# Recognizing a KTSC domain with a helical minibinder

This site on a KTSC domain-containing protein from Paenibacillus poses a mixed chemical problem. Its strands and loops present nonpolar side chains beside charged groups and backbone hydrogen-bonding groups, and a partner must cover the former while accommodating the rest.

Target sequence: MKPNMLFIGSKQIDYVQYDEASGQLYIHYATGRTDAYCSVSPHWYERLLHSENRYDDVVQLTVRSRSESSDQRAVSVDRGSRSN

Starting minibinder, 84 residues: DNLVFNADSPEELVDQIAAVMRRANRMIGSPDFSARDRRRVRRWIRQLRRVIRREQRRTDSPEIRDKLRRYKYVLSLFEEEINQ

Co-folded model of the target and the binder:
């Protein structure tokens, strides 16, 4: 299943797109900027789909990821994400 | 079903458009998104495009015009998703 998009429509964020295969969440800001966040679990995205406060949950993700990112490097996990 | 917009200002109209877009997005994101749901969302996308074009021409606000342009792009993403 290829990634879904979720419309936010807030003052700061237009929509997000999630790519389950790569674990990347793309945040499309109202300014036209797009940021990519790696290592976003399918469980987190599923919770976001049902969240009453989608904007707040997305913002919380960005704050948490900035903390982790100050530790270091973006890591691409090169594992077989495909399983049969 | 036909969408009805009852707005006293361009800002209110944009909020009503966003509300319909959130409803459409919730239907698209449903695991049980049906053929009936797809037909309904396709109809809503057409109606939203008409309203957006009319307001883009009528509004004096560059900010509202730009937000409507961005929402029109998001509607193209909705359409792409429901056509697959």
């Amino acid at each position: 299943m290829k990634p879904n998009m979720l419309f936010i429509g807030s003052k700061q964020i237009d929509y997000v797109q999630y790519d389950e295969a790569s674990g990347q969440l793309y945040i499309h800001y109202a300014t036209g900027r797009t940021d990519a966040y790696c290592s976003v679990s399918p469980h987190w995205y599923e919770r976001l789909l049902h969240s009453e406060n989608r904007y707040d949950d997305v913002v919380q993700l960005t704050v948490r990821s900035r903390s982790e990112s100050s530790d270091q490097r973006a890591v691409s996990v090169d594992r077989g994400s495909r399983s049969n | 079903d036909n969408l009805v917009f009852n707005a006293d200002s361009p800002e209110e109209l944009v909020d009503q458009i966003a509300a319909v877009m959130r409803r459409a997005n919730r239907m698209i994101g449903s695991p049980d998104f049906s053929a009936r749901d797809r037909r309904r969302v396709r109809r809503w996308i057409r109606q939203l495009r008409r309203v957006i074009r009319r307001e883009q021409r009528r509004t004096d606000s560059p900010e509202i015009r730009d937000k409507l342009r961005r929402y029109k792009y998001v509607l193209s993403l909705f359409e792409e998703e429901i056509n697959q």

All structures and binding effects described here are computed, not measured. Initially, binder helices 1 and 3 both meet target Phe7. Each design mutates the reference, meaning the best binder so far, and only an improvement replaces it.

## Met21 to Tyr

Binder Met21, in helix 1, rests against target Phe7. With tyrosine here, the modelled interaction gets much weaker. No reliable bound arrangement emerges, possibly because a rigid ring cannot fit where flexible methionine does.

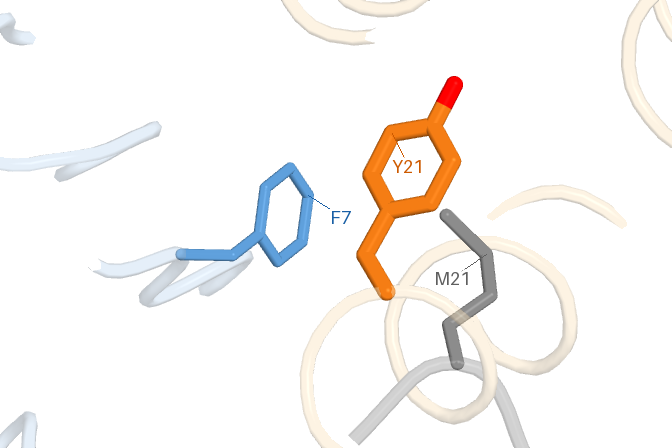
Met21 to Tyr beside target Phe7, with the old side chain gray, the new one orange and target residues blue. Only one of the repeated predictions is pictured each time, with dashes for its possible hydrogen bonds; the text counts only contacts that most of the models share.

## Met21 to Glu

Glutamate replaces the same methionine at target Phe7. The mutation is predicted to be strongly deleterious. The binder's placement again becomes uncertain; burying a carboxylate against a nonpolar ring is probably costly.

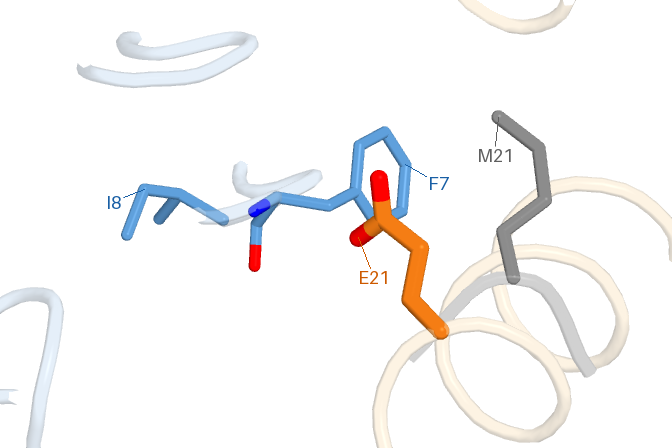
Met21 to Glu, overlaid on the reference pose, with target Phe7 and Ile8.

## Val74 to Met

Binder Val74, in helix 3, touches target Phe7 and Tyr15. Methionine makes the modelled interaction weaker. It additionally reaches target Met5 and Asp14, but binder Arg70 loses its hydrogen bond to the target Ala30 backbone. The longer chain may crowd the interface.

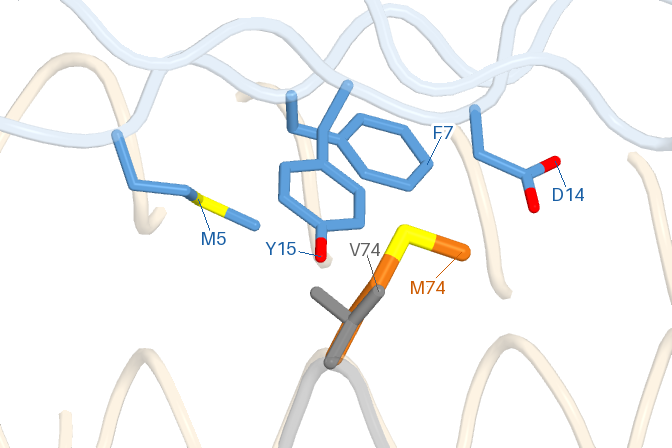
Val74 to Met among target Met5, Phe7, Asp14 and Tyr15.

## Asn25 to Phe

Binder Asn25, in helix 1, hydrogen-bonds to the target backbone at Met5 and Phe7 and lies against Leu6 and Phe7. Phenylalanine is predicted to be deleterious. Its ring touches all three residues but cannot hydrogen-bond, and binder Phe78 loses contact with target Met5 and Phe7. These losses apparently outweigh new contacts near the target's N terminus.

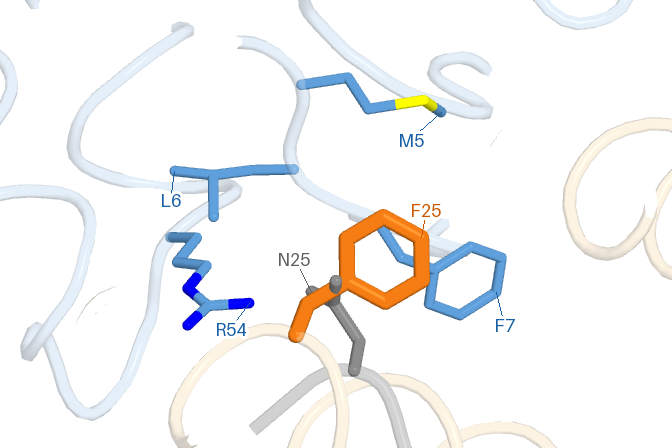
Asn25 to Phe with target Met5, Leu6, Phe7 and Arg54.

## Tyr71 to Met

Binder Tyr71, in helix 3, leans on target Phe7. The modelled interaction gets much weaker with methionine. The new side chain only grazes Phe7, suggesting that this contact needs a broad aromatic surface.

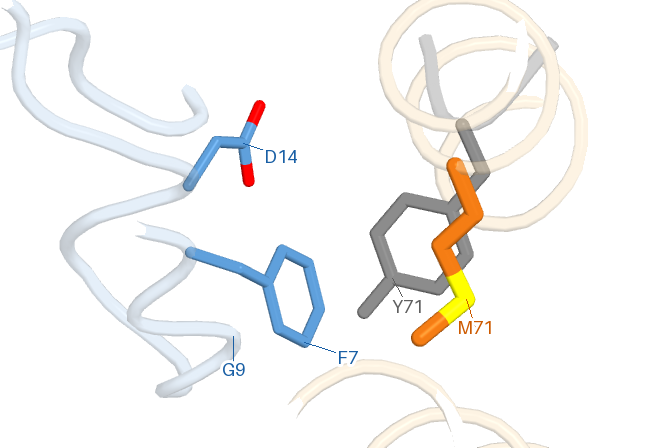
Tyr71 to Met with target Phe7, Gly9 and Asp14.

## Tyr71 to Phe

This design removes only the hydroxyl from the binder ring that meets target Phe7. The mutation is predicted to be deleterious. Phenylalanine still touches Phe7, so the contacts leave the result unexplained.

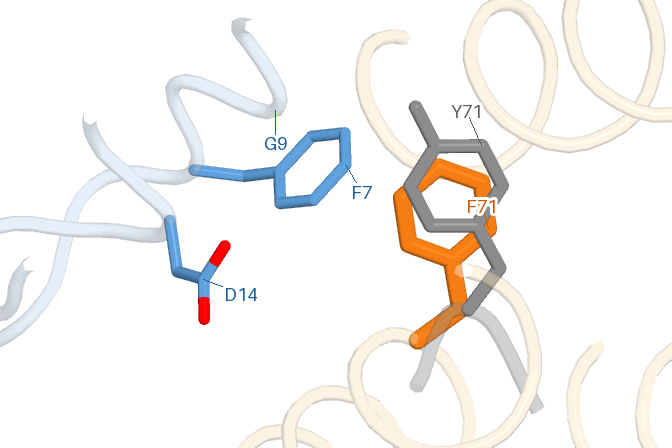
Tyr71 to Phe near target Phe7, Gly9 and Asp14.

## Lys67 to Arg

Binder Lys67, in helix 3, has no persistent partner on the target. With arginine the modelled interaction gets stronger, and this design becomes the reference. Arg67 hydrogen-bonds to the target Gly9 backbone, although binder Arg70 loses its bond to target Ala30. Arginine's longer reach and additional donors probably suit this loop.

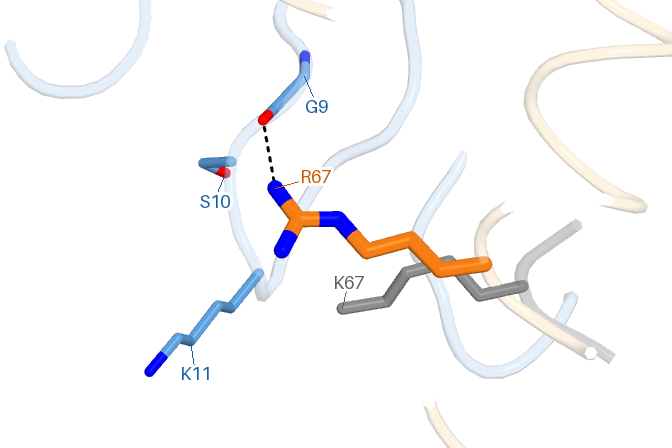
Lys67 to Arg beside target Gly9, Ser10 and Lys11.

## Ala18 to Phe

Binder Ala18, in helix 1, sets its methyl group against target Phe7. Enlarging it to phenylalanine is predicted to be strongly deleterious. The complex cannot be modelled with confidence, plausibly because there is no room for the ring.

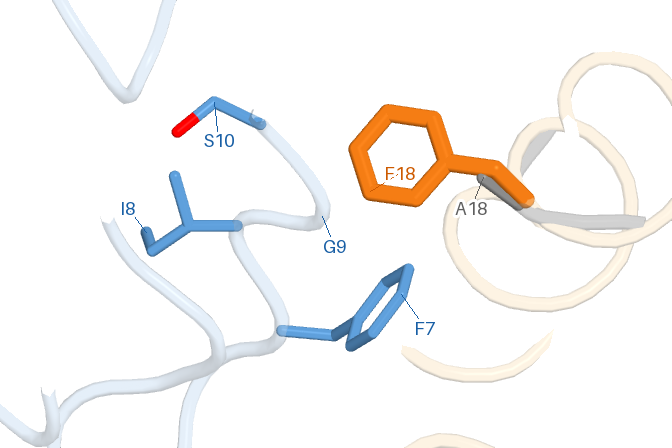
Ala18 to Phe, overlaid on the reference pose, with target Phe7 through Ser10.

## Arg70 to Asn

Binder Arg70, in helix 3, touches target Asp14 and Ala30 and forms a salt bridge with the aspartate. Asparagine leaves the modelled interaction much weaker. It hydrogen-bonds to Asp14 but no longer reaches Ala30. A short, neutral amide seems a poor substitute for the charge pair.

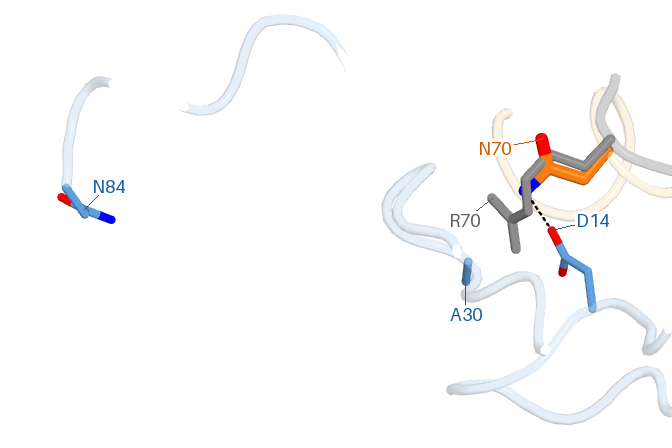
Arg70 to Asn with target Asp14 and Ala30.

## Asn25 to Tyr

In the current reference, binder Asn25 hydrogen-bonds to target Arg54 as well as the Met5 and Phe7 backbone. Tyrosine is predicted to be strongly deleterious. Of these bonds only that to Met5 remains, the binder shifts, and its Arg22 loses a backbone bond to target Ile8. The ring's bulk probably forces the rearrangement.

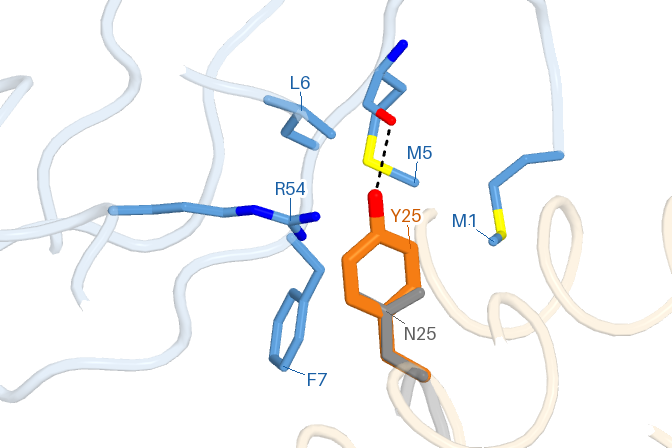
Asn25 to Tyr, with the earlier binder overlaid on the new pose, near target Met5, Leu6, Phe7 and Arg54.

## Arg67 to Asp

Binder Arg67 donates a hydrogen bond to the target Gly9 backbone. On mutation to aspartate, the modelled interaction gets weaker. The position loses steady contact with the target, presumably because a short carboxylate lacks both reach and donor groups.

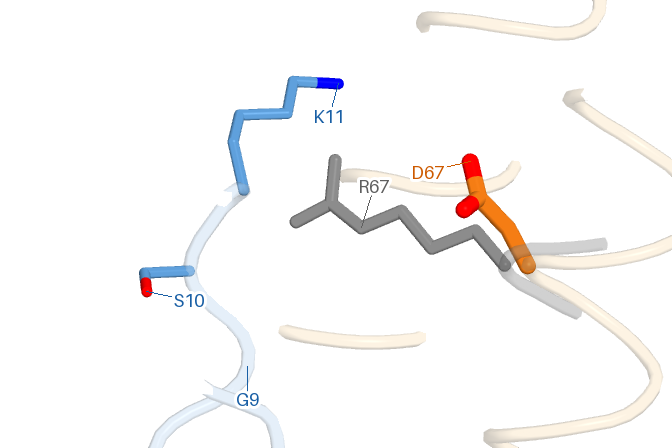
Arg67 to Asp beside target Gly9, Ser10 and Lys11.

## Asn25 to Leu

Leucine replaces the binder amide that bonds to target Met5, Phe7 and Arg54. The predicted effect is strongly deleterious. Packing against target Leu6 and Phe7 persists, but the hydrogen bonds vanish. Since the two side chains are roughly alike in size, lost polarity is the likely cause.

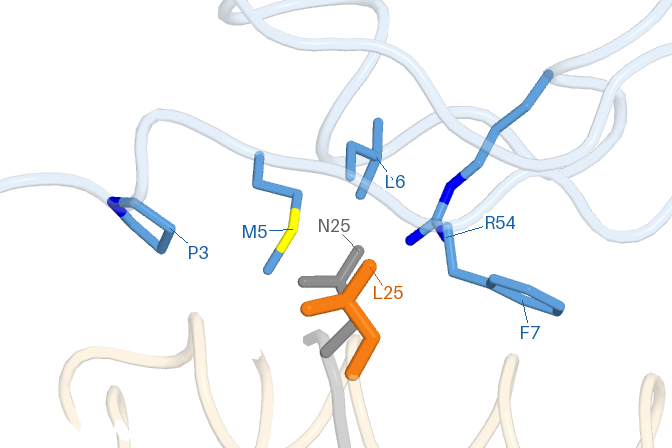
Asn25 to Leu with target Met5, Leu6, Phe7 and Arg54.

## Arg70 to Tyr

Binder Arg70 pairs with target Asp14 and touches Ala30. With tyrosine in its place, the modelled interaction gets far weaker. No dependable binding geometry is found. As with asparagine, the missing positive charge probably matters, and the ring may also fit poorly.

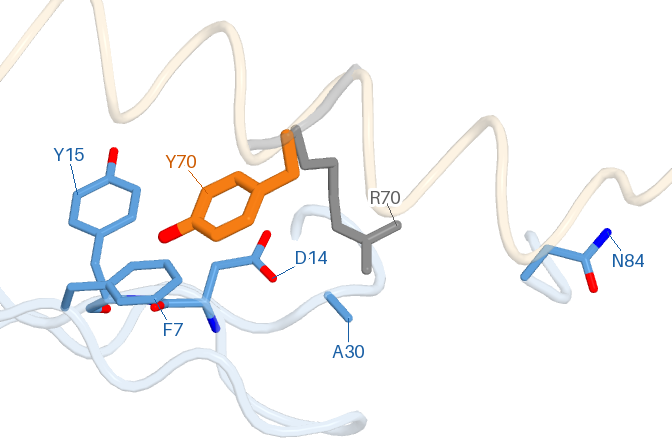
Arg70 to Tyr, overlaid on the reference pose, with target Phe7, Asp14, Tyr15 and Ala30.

## Val74 to Ala

This design trims binder Val74, which contacts target Phe7 and Tyr15. The mutation is predicted to be beneficial and joins Arg67 in the reference. Alanine touches only Phe7, but binder Arg70 regains its bond to target Ala30, while binder Arg22 and Arg26 settle against target Ile8 and Arg54, respectively. Together with the methionine result, this suggests that less bulk lets the helices seat better.

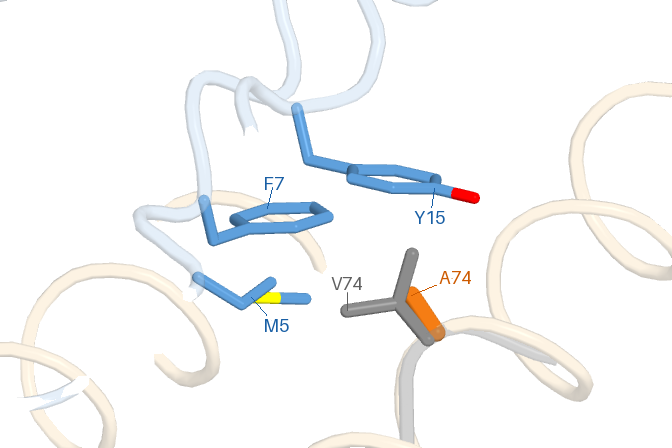
Val74 to Ala with target Met5, Phe7 and Tyr15.

## Arg22 to Lys

Binder Arg22, in helix 1, lies along target Phe7 and Ile8 and hydrogen-bonds to the Ile8 and Gly9 backbone. Lysine weakens the modelled interaction. It keeps only the Phe7 contact, implying that the guanidinium group's bonds matter beyond its charge.

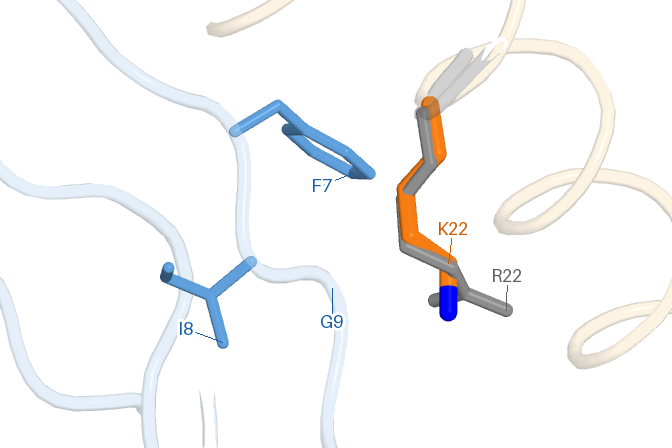
Arg22 to Lys beside target Phe7, Ile8 and Gly9.

## Asn25 to Ser

Binder Asn25 touches target Leu6 and bonds to target Met5, Phe7 and Arg54. With serine the modelled interaction gets stronger, and the mutation is carried forward. Ser25 keeps the Phe7 backbone and Arg54 bonds. Binder Ile28 now meets target Met1 and Pro3, and binder Phe33 also meets Met1. A smaller polar group may allow this closer approach while still satisfying the backbone.

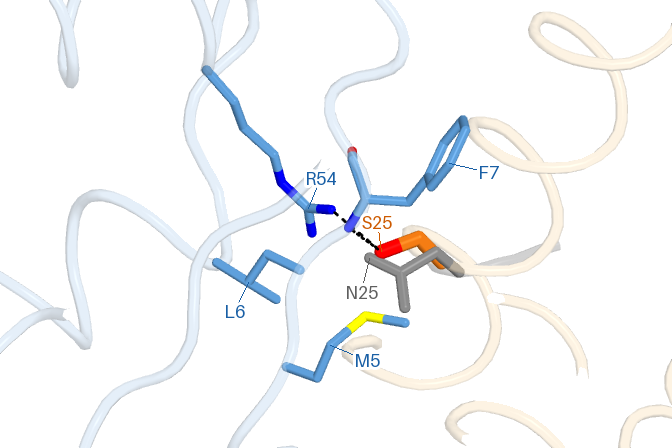
Asn25 to Ser with target Met5, Leu6, Phe7 and Arg54.

## Glu11 to Tyr

Binder Glu11, in helix 1, makes no lasting target contact. Tyrosine is predicted to be neutral and is not retained. It finds no partner either, so the position probably lies outside the interface.

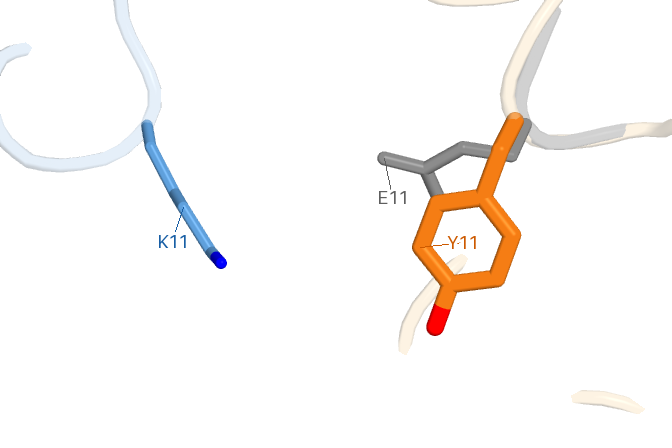
Binder Glu11 to Tyr, shown with target Lys11.

## Tyr71 to Phe alongside Ser25, Arg67 and Ala74

Binder Tyr71 still rests on target Phe7. With phenylalanine the modelled interaction is essentially unchanged, and the reference keeps tyrosine. The new ring touches target Phe7 and Asp14. Binder Arg67 gains a backbone bond to target Ser10, while binder Arg22 and Arg70 lose some contacts. Such changes may cancel, and the earlier penalty for this mutation appears to depend on its surroundings.

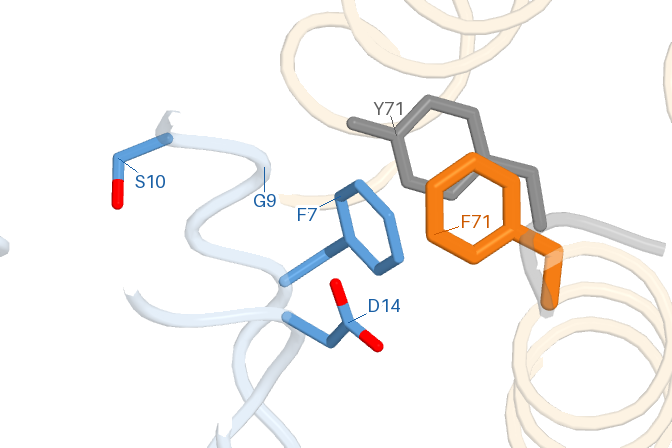
Tyr71 to Phe with target Phe7, Gly9, Ser10 and Asp14.

## The design carrying Ser25, Arg67 and Ala74

The best design combines Lys67 to Arg, Val74 to Ala and Asn25 to Ser. Its modelled interaction is much stronger than that of the starting binder, and its interface is predicted with confidence.

Final sequence: DNLVFNADSPEELVDQIAAVMRRASRMIGSPDFSARDRRRVRRWIRQLRRVIRREQRRTDSPEIRDRLRRYKYALSLFEEEINQ

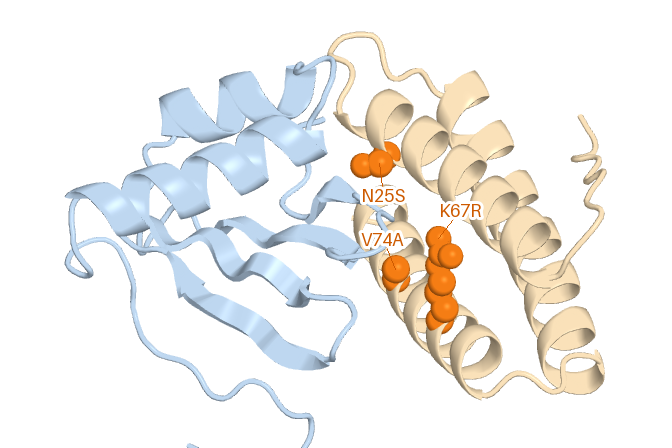
The final complex, with the target pale blue, the binder pale orange and the mutated side chains as orange spheres.

## What the target asks of a binder

The predictions favor a close-fitting enclosure for target Phe7, built from flexible, nonpolar Met21, an aromatic ring at 71 and Phe78 of the binder, with small residues at 18 and 74. Binder position 25 does best with a small polar side chain that bonds to the target backbone. Binder Leu77 covers target Met5 and Tyr15, and binder Ile28, Phe33 and Glu81 engage the target's N-terminal stretch, though these positions, like 78, are untested.

Arginine is favored at binder position 22 for backbone bonds to target Ile8 and Gly9, and at 70 for the salt bridge to target Asp14. It is also preferred at 67, for less certain reasons: in the final model it lacks the Gly9 bond and sits near the like charge of target Lys11.

The predictions disfavor added bulk at binder positions 18 and 74, tyrosine or glutamate at 21, large or nonpolar groups at 25, loss of the ring at 71, and the tested replacements for these arginines, even lysine.